# Shaping a minibinder for a bacterial SCP2 domain-containing protein

The target is a bacterial SCP2 domain-containing protein.

Target sequence: MTAATRAPSAQAWADAFAEASNTDPEIQAHGKYFTCSYLLDATERSYVVEVQSGRVTNVAVDPGPLDVAYDFAIRASAETWRGFGEPVPAPMFHGIWAATFQRDMRLEGKVLVLMQNLRCITRQIELLRVVGAPV

Starting binder: QELTMTKKEFVFLLKELKEKLGGNPDGKKELKRFLDWFSENFDEEPDPDPDELRPLDGADHEEASFIARFLIKSYKEGRIKFVR

Modelled complex:
């Protein structure tokens, strides 16, 4: 597997993340206005998550720079993202905010969109415990 | 790496965070001082749409403290691009 090709595991991750999010009761209950797109950037691997009214409609694997569009980005090293993917993560990995101070996590772009959807996005980050880190 | 928002949105978020800091009176005071300073140096026109802006839903006072510090730090470091 190389960074230049889309590995079967990356597409499997994308499909699993969408399925986990689309069947999650908390997101179903609170996602009426959850409409946005965002980049999960793990340095050597990235995904653009597209959400419409609480439903993940697409997870694009390693989109090219001319084809990538999103409202905001959450960027970190693969090592930091792996902390979120542990079955029982350390407390700093229960949400993104501690990681922006204590690790290398960075936010870019339209951060109000993130804040408007904080409950659902936080739940999607929690689902990394089940589907694994986006590396 | 830049956060983008309007000055109106920035003030709105800080006001919402202040309300969520009810369990942290020192943090609430600190945020109020910053907000008062920022508002005096900038003419704002708030009026969020409550149905579109369910911001910070689910955040407790500890998370609100993290977010407030993140926004103020980002501002002080010049990492917020005010887009109107």
């Amino acid at each position: 597997m190389t960074a230049a090709t889309r590995a079967p595991s990356a597409q499997a991750w994308a499909d699993a993340f969408a399925e986990a999010s689309n069947t999650d009761p908390e997101i179903q209950a609170h996602g009426k206005y959850f409409t946005c797109s965002y980049l999960l950037d793990a340095t050597e691997r990235s995904y653009v998550v597209e959400v419409q009214s609480g439903r993940v409609t697409n997870v694009a694997v390693d989109p090219g720079p001319l084809d990538v569009a999103y409202d905001f980005a959450i960027r970190a090293s693969a090592e930091t993202w792996r902390g979120f993917g542990e079955p029982v993560p350390a407390p700093m990995f229960h949400g993104i905010w501690a990681a922006t101070f204590q690790r290398d996590m960075r936010l870019e772009g339209k951060v109000l969109v993130l804040m408007q959807n904080l409950r659902c996005i936080t739940r999607q980050i929690e689902l990394l415990r089940v589907v694994g880190a986006p590396v | 790496q830049e956060l983008t928002m309007t000055k109106k949105e920035f003030v709105f978020l800080l006001k919402e965070l202040k309300e969520k800091l009810g369990g942290n009176p020192d943090g609430k005071k600190e945020l109020k001082r910053f907000l008062d300073w920022f508002s005096e140096n900038f003419d704002e026109e708030p009026d969020p749409d409550p149905d579109e802006l369910r911001p910070l839903d689910g955040a407790d006072h500890e998370e609100a403290s993290f977010i407030a510090r993140f926004l103020i730090k980002s501002y002080k470091e010049g990492r917020i691009k005010f887009v109107r």

All structures here are computer models, and all binding outcomes are predictions drawn from them, not measurements.

## The binder's first and third helices

Step 1 changes leucine 13 to aspartate and isoleucine 67 to valine, and the binder is predicted to bind far worse. In the starting design, Leu13 in helix 1 rests on the target's Leu112 and Met115, and Ile67 in helix 3 on its Trp97 and Met115. The variant has no reliable pose. A charge pressed against greasy side chains is the likelier culprit, though this step cannot separate the changes.

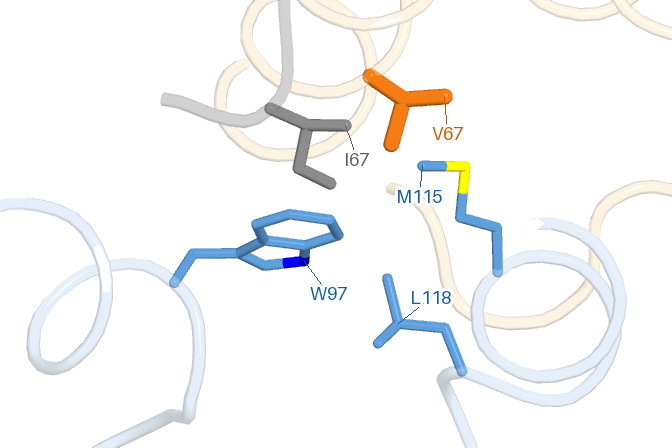
Isoleucine 67 to valine beside target Trp97, Met115 and Leu118, with the old side chain gray, the new one orange and target residues blue. Dashes in these pictures mark polar contacts in a single prediction; the text goes by what most predictions agree on, which may be fewer bonds.

Step 2 takes isoleucine 67 to valine alone, and predicted binding improves. Val67 still meets the target's Trp97 and Met115, while the binder's Glu63 loses a hydrogen bond to Trp97. The contacts don't explain the gain, but it does point to Asp13 as the trouble in step 1. This design becomes the incumbent, the one to build on and beat.

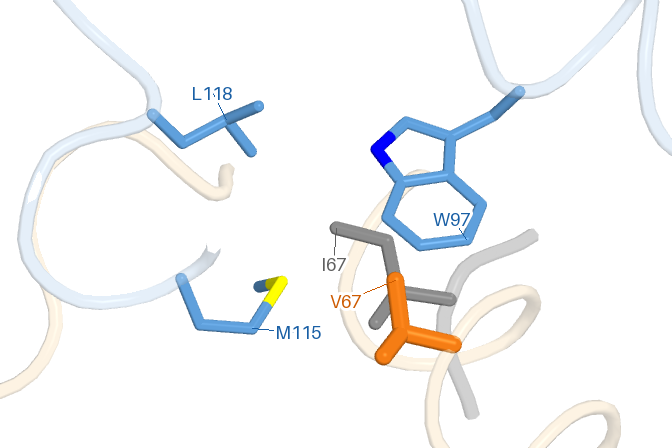
Isoleucine 67 to valine, with target Trp97, Met115 and Leu118.

## The long loop and the first strand

My read on step 3, glutamate 52 to valine, is a probable loss in modelled affinity. This loop position goes from no stable contact to a backbone hydrogen bond with the target's Gln116, and the binder's Glu63 regains its bond to Trp97. But the binder's Asp57 gives up a backbone bond to Met115, perhaps the more valuable link. The incumbent stays.

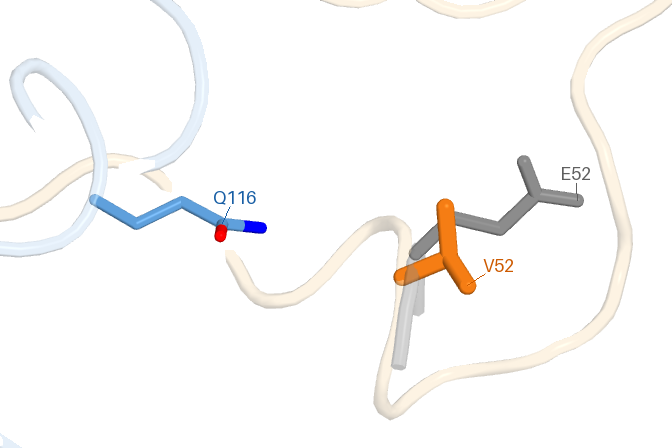
Glutamate 52 to valine, with target Gln116.

In step 4, the mutant with arginine 54 to leucine and glycine 58 to asparagine has sharply diminished predicted binding. In the incumbent's loop, Arg54 lies against the target's Tyr33 and Gln116 and hydrogen-bonds to Gln116 and Asn117, while Gly58 grazes Leu118 and Arg119. The variant finds no convincing placement. Leucine's side chain cannot hydrogen-bond, and replacing glycine may strain the loop, so either could be responsible.

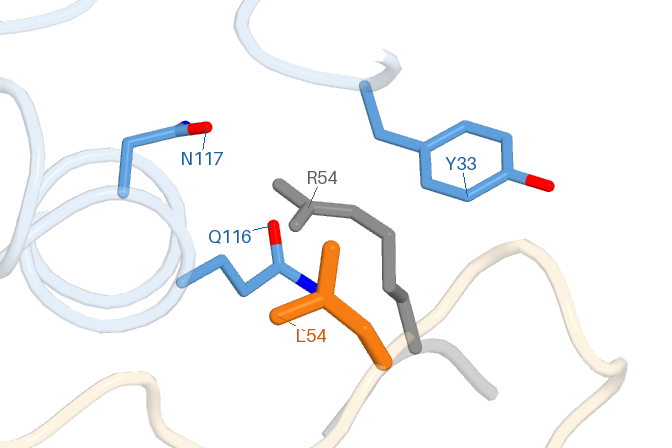
Arginine 54 to leucine, with target Tyr33, Gln116 and Asn117.

Step 5, leucine 3 to proline, makes the binder a weaker predicted partner. Leu3, in the first strand, touches the target's Leu107, Glu108 and Val111, whereas proline reaches only Val111. Proline also suits strands poorly, and new contacts from the binder's Thr4 and Leu71 apparently don't compensate.

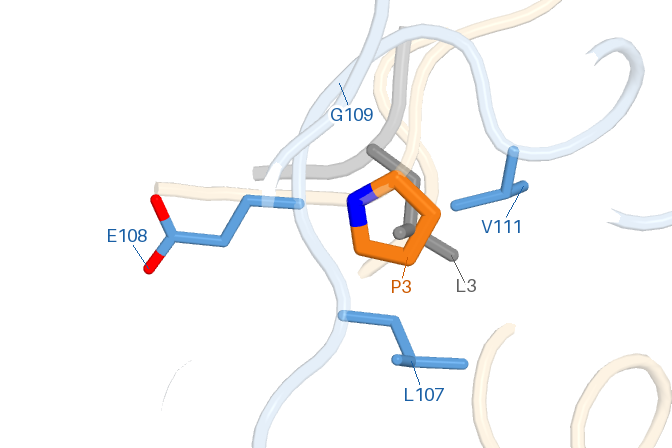
Leucine 3 to proline, with target Leu107, Glu108, Gly109 and Val111.

## Around the target's Trp97 and Arg106

After step 6, glutamate 63 to alanine, predicted binding remains comparable. Glu63 in helix 3 leans on the target's Trp97, which alanine scarcely reaches. That contact seems to be worth little, and the incumbent stands.

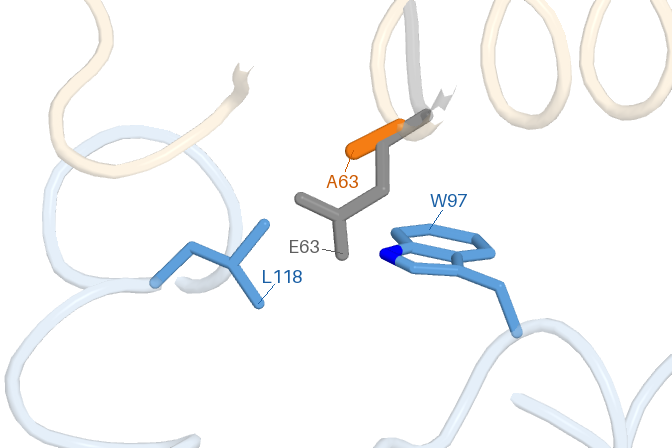
Glutamate 63 to alanine, with target Trp97 and Leu118.

Step 7 pairs aspartate 51 to asparagine with glutamate 63 to aspartate, and I read no real difference in predicted affinity. Loop position 51 makes no lasting contact in either form, and the shorter Asp63 still meets the target's Trp97. Position 63 again looks tolerant, but neither change is kept.

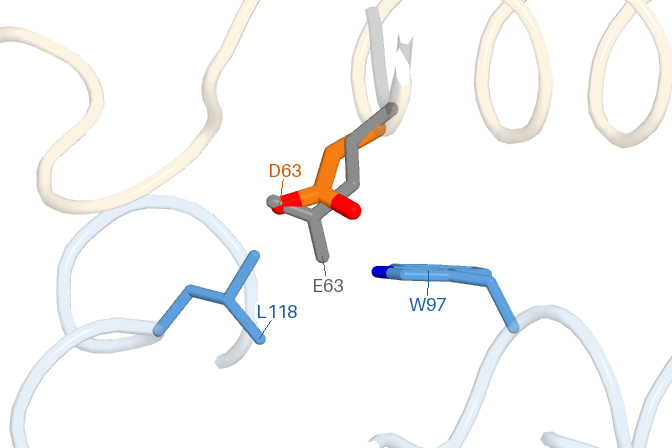
Glutamate 63 to aspartate, with target Trp97 and Leu118.

Step 8 changes glutamine 1 to glutamate and proline 55 to asparagine, and modelled binding is greatly diminished. At the binder's tip, Gln1 only brushes the target's Leu107 and Glu108, while Glu1 forms a salt bridge with Arg106. Loop position 55 skims Gln116 either way, but the binder's Asp57 loses its backbone bond to Leu118. Removing proline may loosen the loop; whatever the cause, the salt bridge doesn't rescue the pair.

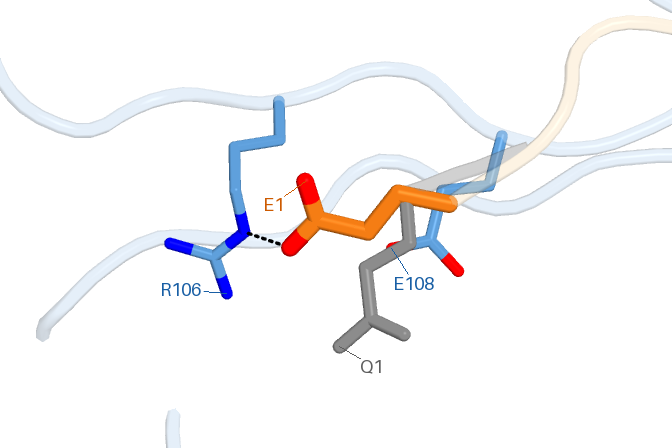
Glutamine 1 to glutamate, with target Arg106 and Glu108.

## Along the target from Gly109 to Arg119

With step 9, leucine 17 to alanine, the binder is expected to bind far worse. Leu17 in helix 1 only grazes the target's Met115, and alanine loses even that. Helix 3 gains contacts, but the binder's Phe12 leaves Leu112, and its Asp57 loses backbone bonds to Met115 and Leu118. Leu17 may therefore help hold the binding surface in shape.

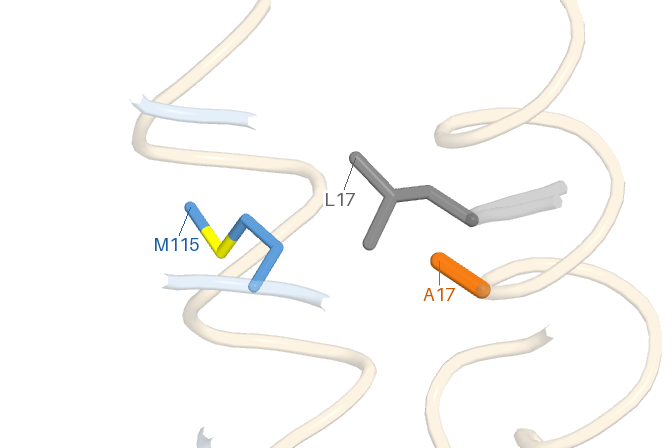
Leucine 17 to alanine, with target Met115.

Predicted binding deteriorates after step 10, threonine 4 to leucine with proline 55 to leucine. In the first strand, Leu4 keeps threonine's backbone bond to the target's Gly109 and adds packing there. Leu55 spreads over Leu112, Met115 and Gln116, much further than proline. Yet the binder's Arg54 loses packing and a backbone bond with Gln116, and its Phe12 leaves Leu112. The new contacts may come at the expense of better ones.

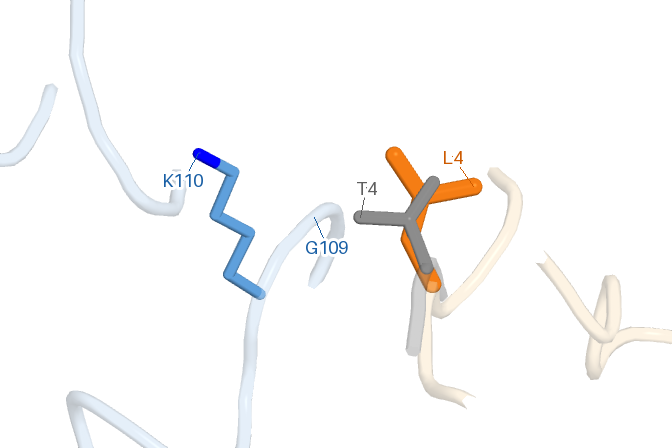
Threonine 4 to leucine, with target Gly109 and Lys110.

Step 11, aspartate 57 to valine, reads as a large loss in predicted affinity. Asp57 ties the loop's backbone to that of the target's Met115, Leu118 and Arg119, and forms a salt bridge with Arg119. Valine keeps only the backbone bond to Arg119, and the binder's Phe12 and Arg54 also lose contacts. Aspartate probably supplies both a complementary charge and a suitable loop shape.

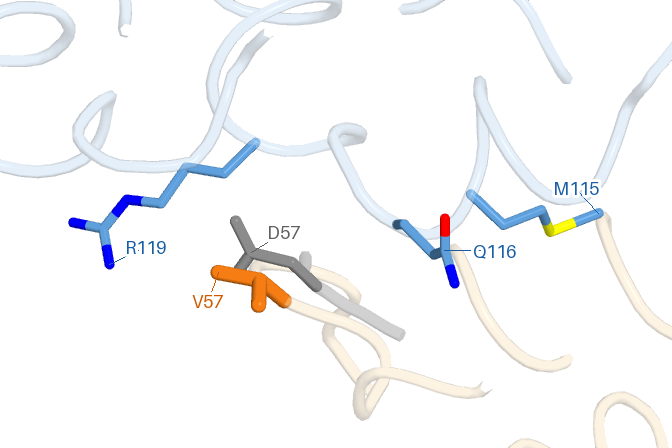
Aspartate 57 to valine, with target Met115, Gln116 and Arg119.

Step 12's mutant, leucine 13 to methionine with serine 39 to lysine, has enhanced predicted binding. Where Leu13 meets the target's Leu112 and Met115, Met13 meets Val111 and Leu112. Position 39, in helix 2, has no persistent target contact before or after. A flexible, nonpolar methionine plausibly fits this greasy patch better, though its effect isn't isolated. Both changes enter the incumbent.

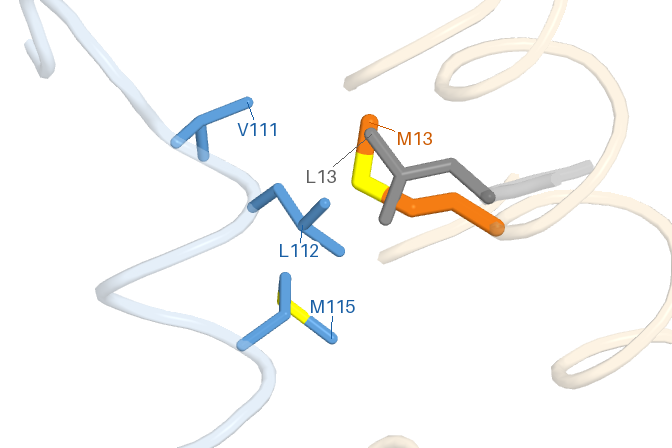
Leucine 13 to methionine, with target Val111, Leu112 and Met115.

## The binder's N-terminus and helical face

Step 13 combines glutamine 1 to leucine, leucine 17 to valine and phenylalanine 66 to leucine, leaving predicted binding about the same. Leu1 stays against the target's Glu108 and adds a backbone bond to it, Val17 no longer reaches Met115, and Leu66 in helix 3 keeps phenylalanine's contacts with Trp97 and Phe101. Valine may retain enough bulk at 17 where alanine did not. The incumbent is unchanged.

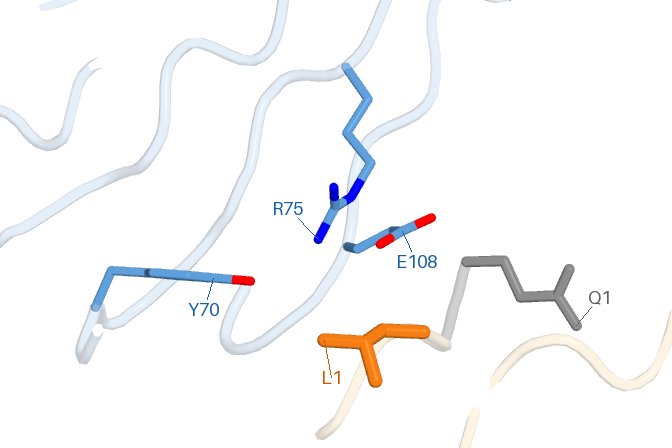
Glutamine 1 to leucine, with target Tyr70, Arg75 and Glu108.

After step 14, which changes glutamate 2 to isoleucine, phenylalanine 12 to arginine and arginine 54 to glutamate, predicted binding deteriorates badly. In the incumbent, Glu2 bonds through its backbone to the target's Gly109, Phe12 in helix 1 covers Leu112, and Arg54 engages Tyr33, Gln116 and Asn117. No dependable pose remains. Charging a hydrophobic contact and reversing the charge at 54 are both plausible causes.

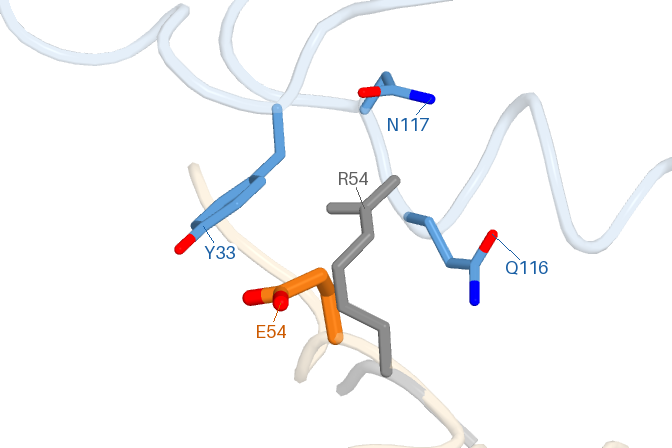
Arginine 54 to glutamate, with target Tyr33, Gln116 and Asn117.

Step 15 brings glutamine 1 to glutamate, glutamate 9 to aspartate and leucine 53 to phenylalanine, for what I read as a steep drop in predicted affinity. Glu1 again pairs with the target's Arg106, but sits near the like-charged Glu108. Asp9 in helix 1 still touches Leu112, while Phe53 loses leucine's faint contact with it. The binder's Arg54 and Asp57 lose backbone bonds to Gln116 and Leu118, respectively, so a disturbed loop may share the blame.

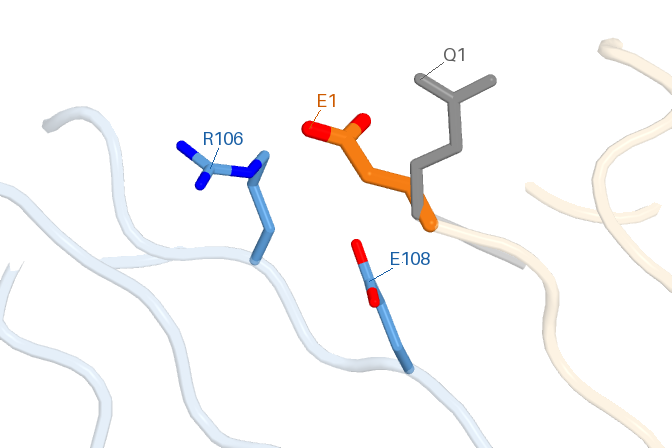
Glutamine 1 to glutamate, with target Arg106 and Glu108.

In step 16, threonine 4 to leucine with lysine 32 to asparagine, modelled binding is preserved. Leu4 again adds packing on the target's Gly109, while the binder's Leu3 slips off Val111. Position 32, in helix 2, makes no regular contact either way. Neither change is adopted, but the result suggests that Leu55 was the liability in step 10.

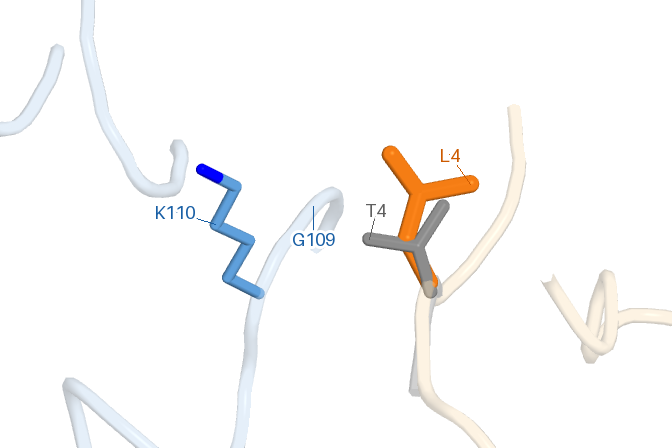
Threonine 4 to leucine, with target Gly109 and Lys110.

Step 17 changes leucine 3 to lysine, phenylalanine 12 to valine and phenylalanine 70 to histidine, making the binder much weaker in prediction. The incumbent's Leu3 meets the target's Leu107, Glu108 and Val111, its Phe12 meets Leu112, and its Phe70 in helix 3 nestles among Trp97, Thr100, Phe101 and Leu107. The variant cannot be placed with confidence, probably because it sheds so much nonpolar surface at once.

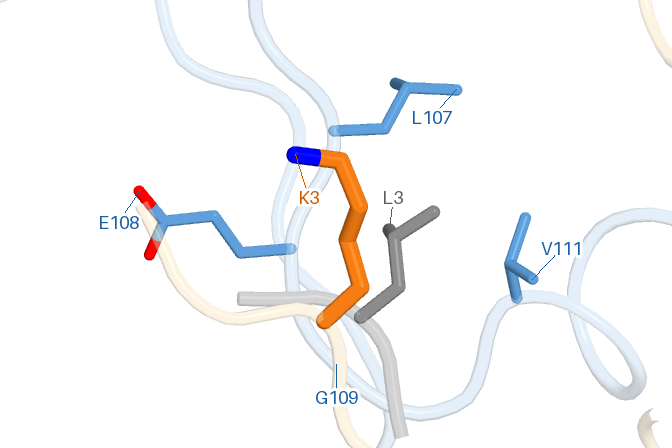
Leucine 3 to lysine, laid onto the earlier design's pose, with target Leu107, Glu108, Gly109 and Val111.

After step 18, with threonine 4 to leucine, alanine 59 to valine and phenylalanine 66 to glycine, predicted binding improves. Leu4 packs against the target's Gly109. In the loop, Val59 adds a light touch on Trp97 to alanine's slight contacts with Met115 and Leu118. Gly66 gives up Trp97 and hardly reaches Phe101, while the binder's Leu3 leaves Val111 and its Val67 leaves Met115. These contacts don't account for the gain, and no single change can be credited. All three join the incumbent.

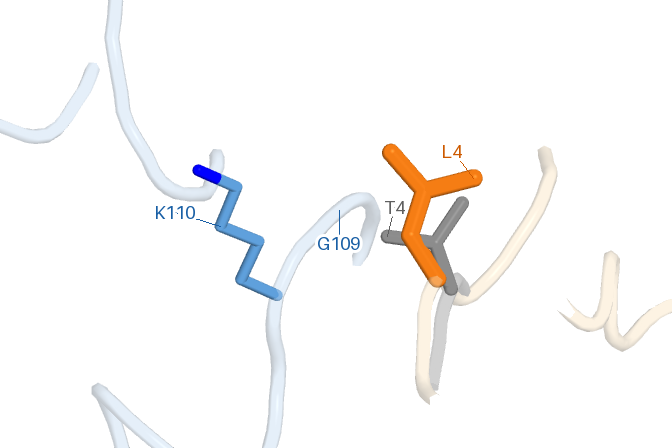
Threonine 4 to leucine, with target Gly109 and Lys110.

For step 19, glutamate 2 to phenylalanine with proline 48 to glutamate, my read is no real shift in predicted affinity. Position 2 keeps its backbone bond to the target's Gly109, which needs no particular side chain, and the binder's Leu3 regains Val111. Loop position 48 has no settled contact in either form. The incumbent stays.

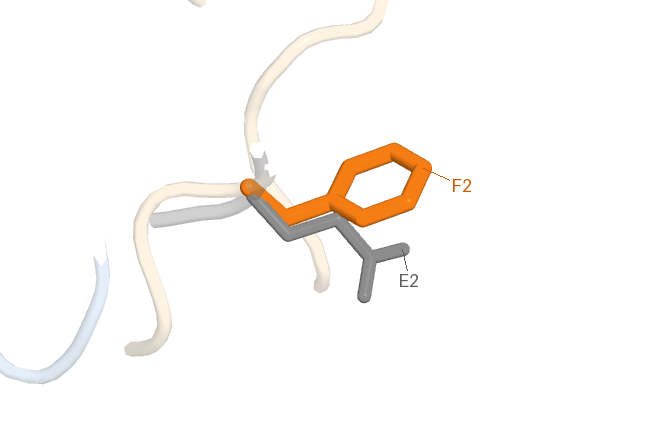
Glutamate 2 to phenylalanine, with no target residue close enough to be drawn.

## The whole interface

The best design comes from step 18 and carries Leu4, Met13, Lys39, Val59, Gly66 and Val67. It is predicted to bind far better than the start, with a confidently modelled interface.

Final binder: QELLMTKKEFVFMLKELKEKLGGNPDGKKELKRFLDWFKENFDEEPDPDPDELRPLDGVDHEEASGVARFLIKSYKEGRIKFVR

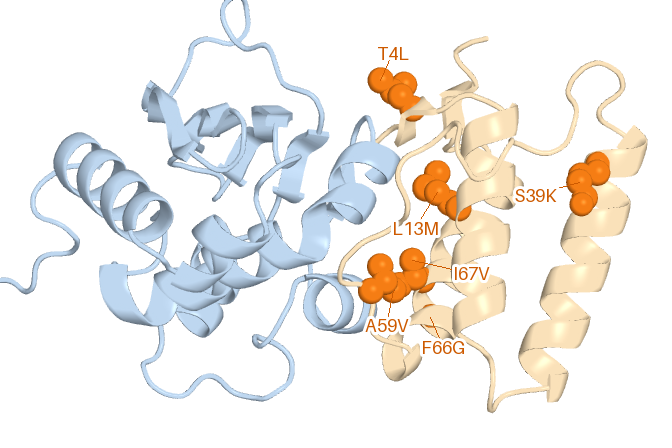
The final complex, with the target pale blue, the binder pale orange and side chains that differ from the start as orange spheres.

The predictions favor a binder that covers the target's nonpolar patches with nonpolar side chains. Binder Phe12 and Met13 serve the stretch around Val111, Leu112 and Met115, with Leu17 probably supporting them. Binder Phe70 lies against Trp97, Thr100 and Leu107, and at 67 valine is preferred to isoleucine beside Trp97. Position 63 accepts smaller residues, and 66 need not be aromatic.

They also favor precise hydrogen bonding on either side. Binder positions 2 and 4 pair with the target's Gly109 through the backbone and tolerate different side chains, with leucine between them. In the long loop, Arg54 engages the target's Tyr33, Gln116 and Asn117, and Asp57 holds the backbone of Met115, Leu118 and Arg119. Keeping both, along with Pro55, looks safest.

On these predictions, avoid proline at binder position 3, alanine at 17, and valine at 52 or 57. Charge at 12 or 13 and glutamate at 1 also look risky, though they appear only alongside other changes. Above all, be wary of a new contact that costs the loop its backbone hydrogen bonds to the target.